The starting design was a 118-residue nanobody modelled against maltose O-acetyltransferase from Eubacteriales, with all three CDRs and some framework resting on the target's strands and loops.

Target: MVHFDAKIGNNCRILPNVMIGSKFANGIPDAEPPVIGDNIFIGTSAVVIGRIHIGNNVIIGANSVVTRDVPENSIAVGSPAKIWKRKDI

Starting nanobody: EVQLVESGGGVVQPGRSLRLSCAASGFSSSDSYSHWVRQAPGKGLEWIGNIDINGYTQYNPSLKSLVTISRDDSTNTLYLQMNSLRAEDTAIYYCARLRVSGRIGEYWGKGTLVTVSS

In silico complex, binder last:
């Protein structure tokens, strides 16, 4: 399970072993966790870290590592994640 | 109902190649991202790579010289070609699908064991 104080929107599905949190620098927490929008799907064991924004209607694939902003209506897959636009919106 | 069945695992000698298959039923590969993931004994899940709905592939940088992902849309089958296998490639290999239209979801097969041993 993932402990987080990130802001997460409505209607989100977060599968097991997901990490959402701040990035550490020199053993000190970065004060700015991720801000995550509405209608998000986050697959098993994905990692979303840093001062980043995840737009609405984003899908994050299993075992993906997301460390940069993801625009709305996108799919982020891979380690490190690459981003594609969703076609069905 | 969505089902994913991996096959092609077994015992192989170091330096040999092996091709794994993942047969899917219950949806088309054109509406999903398909992944290969492995788990070596005593280790966590390691992402190998994916093939997107347009057929473009992306690989774990540490593995990209050793693996190739492809698919056959007419048989709804995903493939993983592995070359120059080493003992460290011993793992359970899972295929997984991320459906990205309609009902968004993540689906996993049961895995197929590959043992690289002399």
């Amino acid at each position: 399970m993932v402990h987080f104080d990130a802001k997460i929107g409505n209607n989100c599905r977060i599968l097991p072993n997901v990490m959402i949190g701040s990035k550490f620098a020199n053993g000190i927490p970065d004060a700015e966790p991720p801000v995550i929008g509405d209608n998000i799907f986050i697959g098993t064991s994905a990692v979303v870290i840093g001062r980043i924004h995840i737009g609405n209607n984003v899908i994050i694939g299993a075992n993906s590592v997301v460390t940069r902003d993801v625009p709305e209506n996108s799919i982020a897959v891979g380690s490190p994640a690459k981003i594609w636009k969703r076609k069905d919106i | 109902e969505v089902q994913l069945v991996e096959s092609g695992g077994g015992v192989v000698q170091p330096g040999r190649s092996l091709r794994l298959s993942c047969a899917a039923s219950g949806f088309s590969s054109s509406d999903s991202y398909s992944h290969w993931v492995r788990q070596a004994p005593g280790k966590g899940l390691e992402w190998i790579g994916n093939i997107d709905i347009n057929g473009y592939t992306q690989y774990n940088p540490s593995l990209k010289s050793l693996v190739t992902i492809s698919r056959d849309d007419s048989t709804n089958t995903l493939y993983l070609q592995m070359n120059s296998l080493r003992a460290e490639d011993t793992a359970i290999y899972y295929c997984a699908r991320l459906r990205v239209s309609g009902r968004i979801g993540e689906y996993w097969g049961k895995g197929t064991l590959v043992t690289v041993s002399s």

Numbering is sequential along each chain, and residues are the nanobody's unless marked as the target's. CDR3 covered target F41 and I59, while CDR1 and CDR2 gathered around target V77 and W84. All structures and binding outcomes here are computed predictions, untested by experiment.

## Trial 1: E106->K

E106, in CDR3, lay against target L15, F41 and G43 and hydrogen-bonded to target T44, including its backbone. The short version for E106->K: likely worse binding. No reliable pose emerged, but lysine probably could not replace the carboxylate as a hydrogen-bond acceptor.

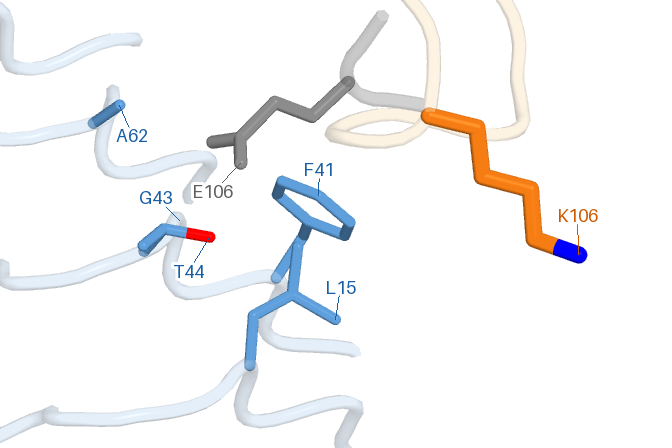
E106->K overlaid on the earlier pose, with the old side chain gray, the new one orange, and target L15, F41, G43, T44 and A62 blue. Throughout, dashed lines are the polar contacts of just the one model drawn; the text goes by what most predictions agree on, which may be fewer bonds.

## Trial 2: E106->L

Leucine put a hydrocarbon in place of the same glutamate beside target T44. With this mutation, the nanobody was predicted to bind less strongly. Its placement was uncertain, and I suspect packing alone could not repay the lost hydrogen bonds.

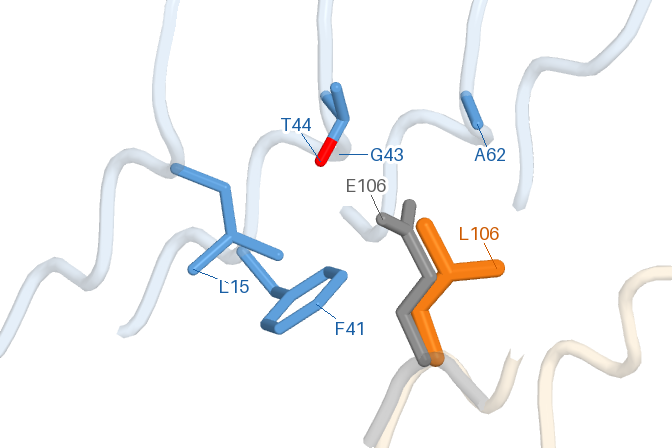
E106->L on the earlier pose, beside target L15, F41, G43, T44 and A62.

## Trial 3: V100->F

V100, in CDR3, touched target I59 and I75. As a variant of the working design (the best so far, still the start), V100->F was a weaker predicted binder. It had no dependable pose, perhaps because the ring was too bulky for that spot.

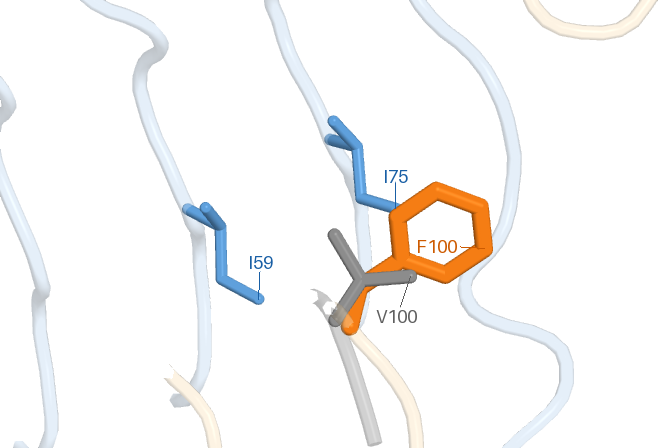
V100->F with target I59 and I75.

## Trial 4: N54->D

N54, in CDR2, hydrogen-bonded to target K87. The short version for N54->D: likely no change, so asparagine stayed. Aspartate formed a salt bridge with that lysine, but D52 lost its hydrogen bond to target W84, possibly cancelling the gain.

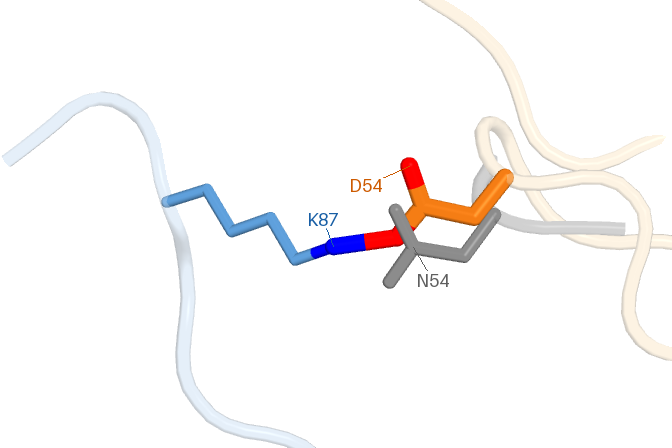
N54->D with target K87.

## Trial 5: I53->P, Q58->N, E106->M

In CDR2, I53 touched target K87, while Q58 met target K82 and hydrogen-bonded to the backbone of target V77. E106 held target T44. With all three mutated, binding was expected to weaken. No clear pose resulted. Losing the glutamate again is a plausible cause, though the effects cannot be separated.

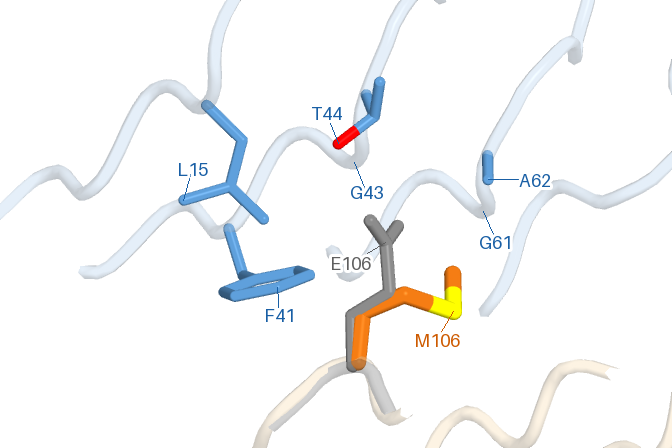
E106->M on the earlier pose, beside target L15, F41, G43, T44, G61 and A62.

## Trial 6: G102->S

G102, in CDR3, only grazed target D88. The serine variant was a weaker predicted binder than the working design and could not be placed reliably. The contacts don't explain this, though the loop may need glycine's backbone freedom.

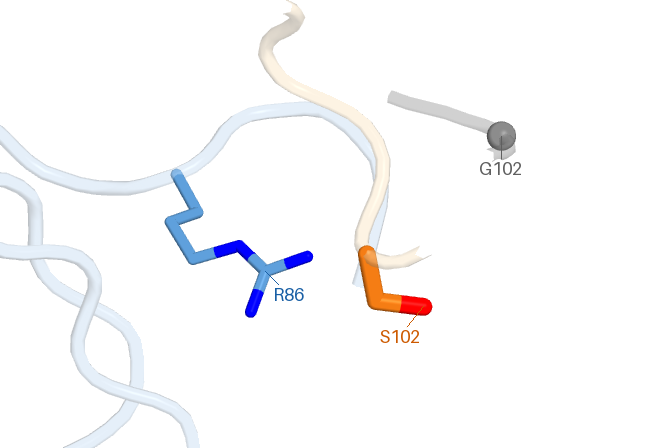
G102->S on the earlier pose, near target R86.

## Trial 7: Y33->F

Y33, in CDR1, rested against target I75 and W84. The short version for Y33->F: likely better binding, and it entered the working design. Phenylalanine kept both contacts and added target V77, so dropping the hydroxyl may have let the ring settle better on this hydrophobic patch.

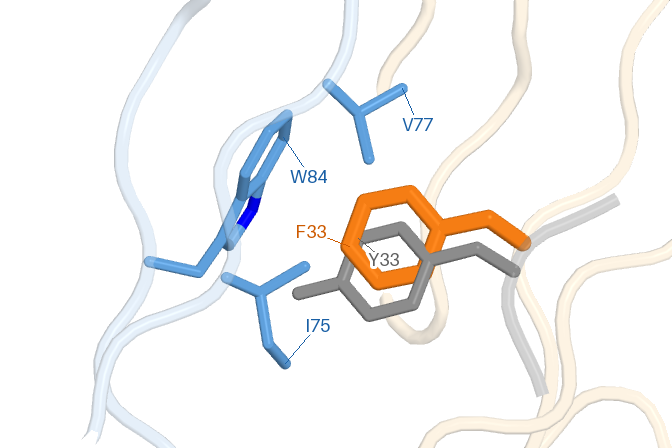
Y33->F with target I75, V77 and W84.

## Trial 8: E106->L

Leucine was tried again, now alongside F33, where E106 still bonded to target T44. So mutated, the nanobody was predicted to bind much less strongly. There was no trustworthy pose, again suggesting a need for those hydrogen bonds.

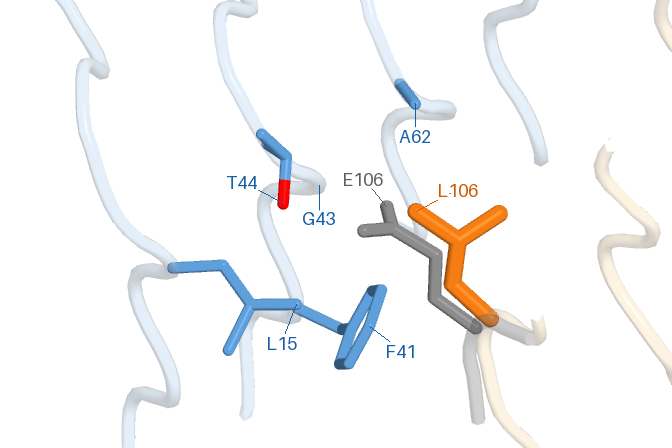
E106->L on the earlier pose, among target L15, F41, G43, T44 and A62.

## Trial 9: F33->I

F33 spanned target I75, V77 and W84. As a variant of the working design, F33->I was a weaker binder in the model. Isoleucine reached only target W84, and D52 lost its hydrogen bond to that residue. A smaller, branched side chain apparently covered the patch less well than a ring.

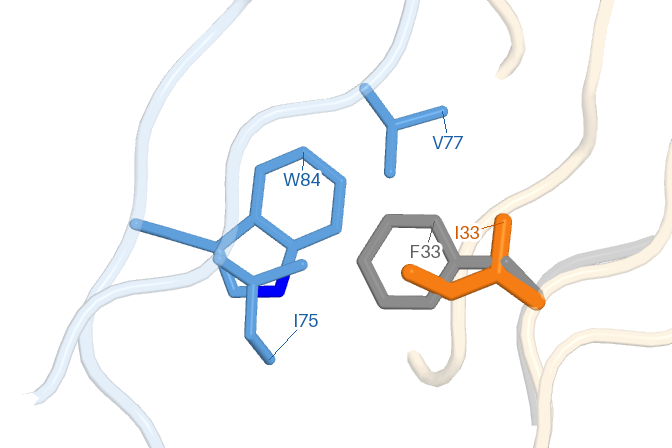
F33->I with target I75, V77 and W84.

## Trial 10: I53->P

By now I53 only brushed target K87. The short version for I53->P alone: likely better binding, so it joined F33 in the working design. Proline made no lasting target contact, but framework W108 now met target T44. The benefit was probably indirect, perhaps from a stiffer CDR2.

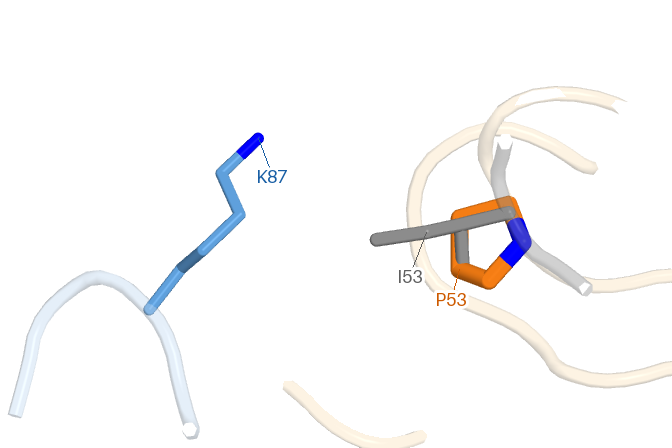
I53->P with target K87.

## Trial 11: I104->R

I104, in CDR3, sat against target F41 and I59, with a backbone hydrogen bond to target R13. With arginine there, the nanobody was expected to bind far less strongly. Its pose was unresolved, but a positive charge would presumably suit neither the hydrophobic pair nor the target's nearby arginine.

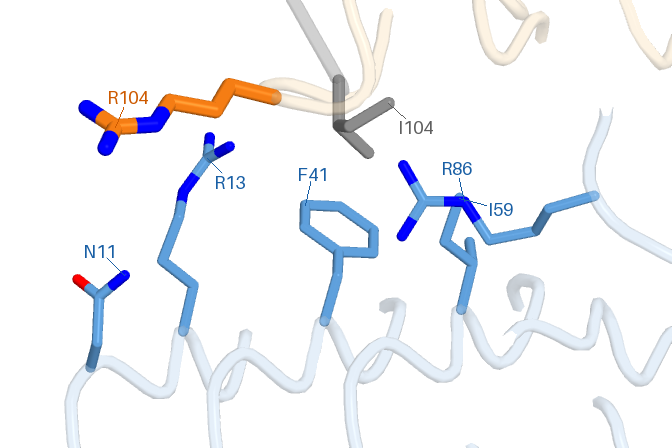
I104->R on the earlier pose, beside target N11, R13, F41, I59 and R86.

## Trial 12: F33->Y, N50->S, Q58->L

F33 covered target I75, V77 and W84, and N50 in CDR2 also touched that valine. Q58 bonded to the valine's backbone and leaned on target K82. The triple variant was a stronger predicted binder and became the working design.

Y33 kept all three ring contacts, S50 scarcely reached target V77, and L58 retained target K82 without the hydrogen bond. Y56 also gained contact with that lysine, while L45 lost its packing against target N63. Leucine and tyrosine may suit the lysine's hydrocarbon stem, but this trial cannot credit any single mutation.

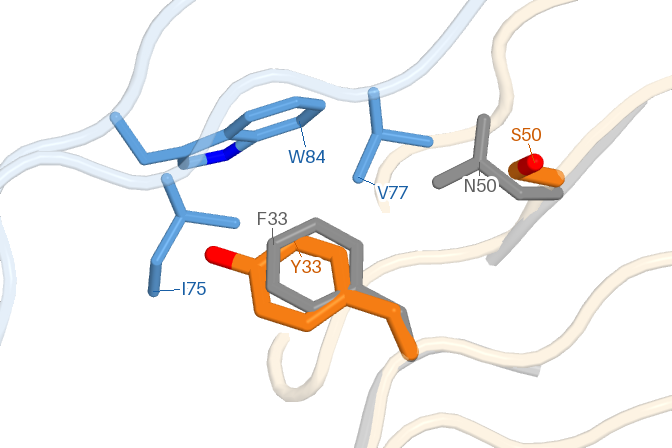
F33->Y and N50->S with target I75, V77 and W84.

## Trial 13: L98->M

L98, in CDR3, pressed against target F41 and I59. The short version for L98->M: likely worse binding. Methionine kept target I59 but traded target F41 for G61, and packing on target N63 passed from W47 to L45. Leucine's branched shape probably fitted the aromatic ring better.

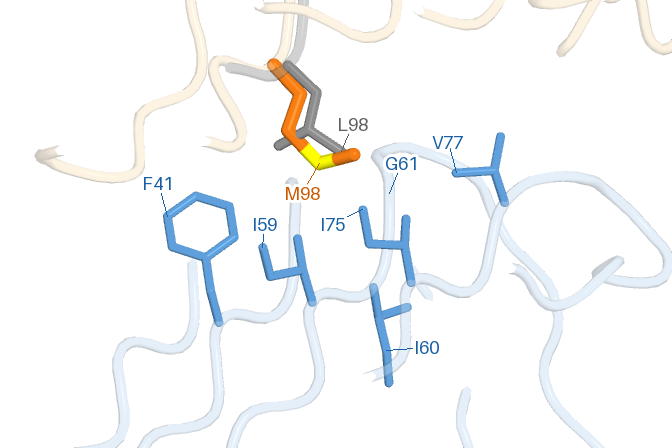
L98->M with target F41, I59, I60, G61, I75 and V77.

## Trial 14: L58->Q

L58 lay against target K82. With glutamine restored, the nanobody was predicted to bind much less strongly, and no convincing pose emerged. Hydrophobic packing here seemed important in this background, although earlier designs had docked with glutamine.

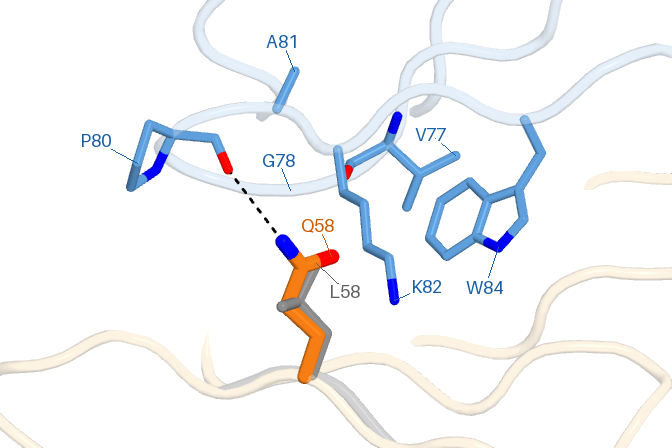
L58->Q with target V77, G78, P80, A81, K82 and W84.

## Trial 15: Y33->P, H35->F, S50->N

Y33 covered target I75, V77 and W84, while H35 in CDR1 touched that valine and S50 skimmed it. As a variant of the working design, this was a far weaker predicted binder.

P33 lost target I75, F35 added target G61, and N50 closed up to target V77. P53 gained contact with target W84, but D52 lost its hydrogen bond there. Losing the tyrosine ring may have hurt, though any of the three mutations could be responsible.

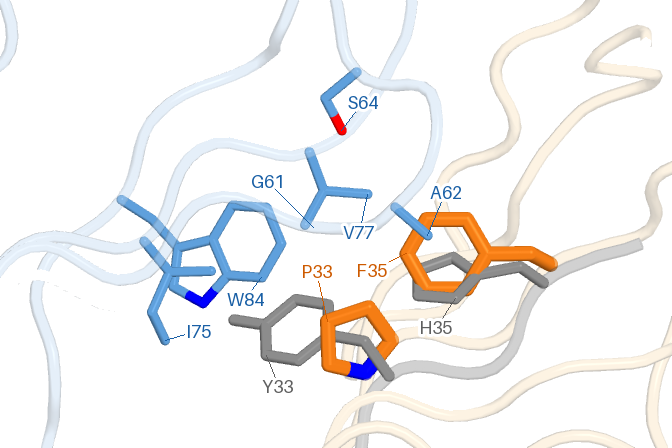
Y33->P and H35->F with target G61, A62, S64, I75, V77 and W84.

## Trial 16: S50->N

S50, hardly in contact with target V77, was mutated alone. The short version for S50->N: likely much worse binding. Asparagine sat against the valine, so the contacts don't explain the drop. A larger polar group may have crowded this version of the interface.

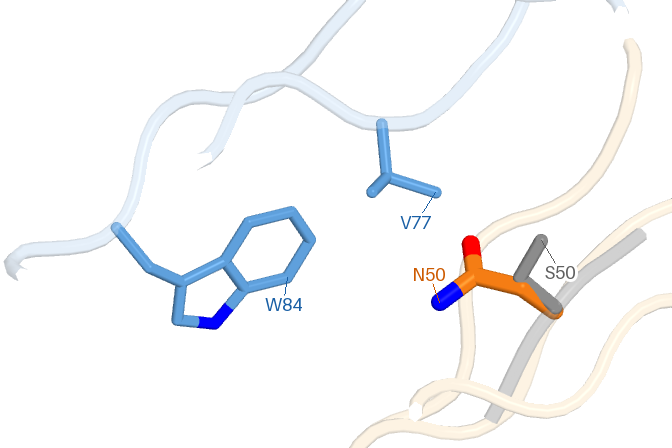
S50->N with target V77 and W84.

## What this target wants

The best design overall came from trial 12 and differed from the start by N50->S, I53->P and Q58->L. It was predicted to bind far better than the start, with moderate confidence in the modelled interface.

Final nanobody: EVQLVESGGGVVQPGRSLRLSCAASGFSSSDSYSHWVRQAPGKGLEWIGSIDPNGYTLYNPSLKSLVTISRDDSTNTLYLQMNSLRAEDTAIYYCARLRVSGRIGEYWGKGTLVTVSS

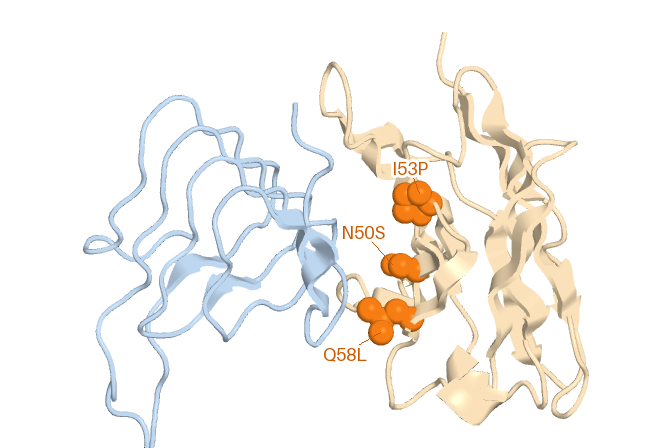
The final complex, with the target pale blue, the nanobody pale orange and side chains that differ from the start as orange spheres.

In CDR3, the predictions favor branched hydrophobic residues at 98, 100 and 104 over target F41, I59 and I75, glycine at 102, and glutamate at 106 to hydrogen-bond with target T44. Position 33 did best with an aromatic ring across target I75, V77 and W84. In CDR2, they favor a small serine at 50, proline at 53 and leucine at 58 against target K82, while 54 accepted asparagine or aspartate. D52 bonding to target W84 and the framework contacts of L45, W47 and W108 also supported the modelled interface, but were never varied.

The predictions argue against lysine or leucine at 106, arginine at 104, a bulky ring at 100, methionine at 98 and losing the ring at 33. Once S50 and L58 are both present, they also strongly disfavor returning either to its original amide side chain.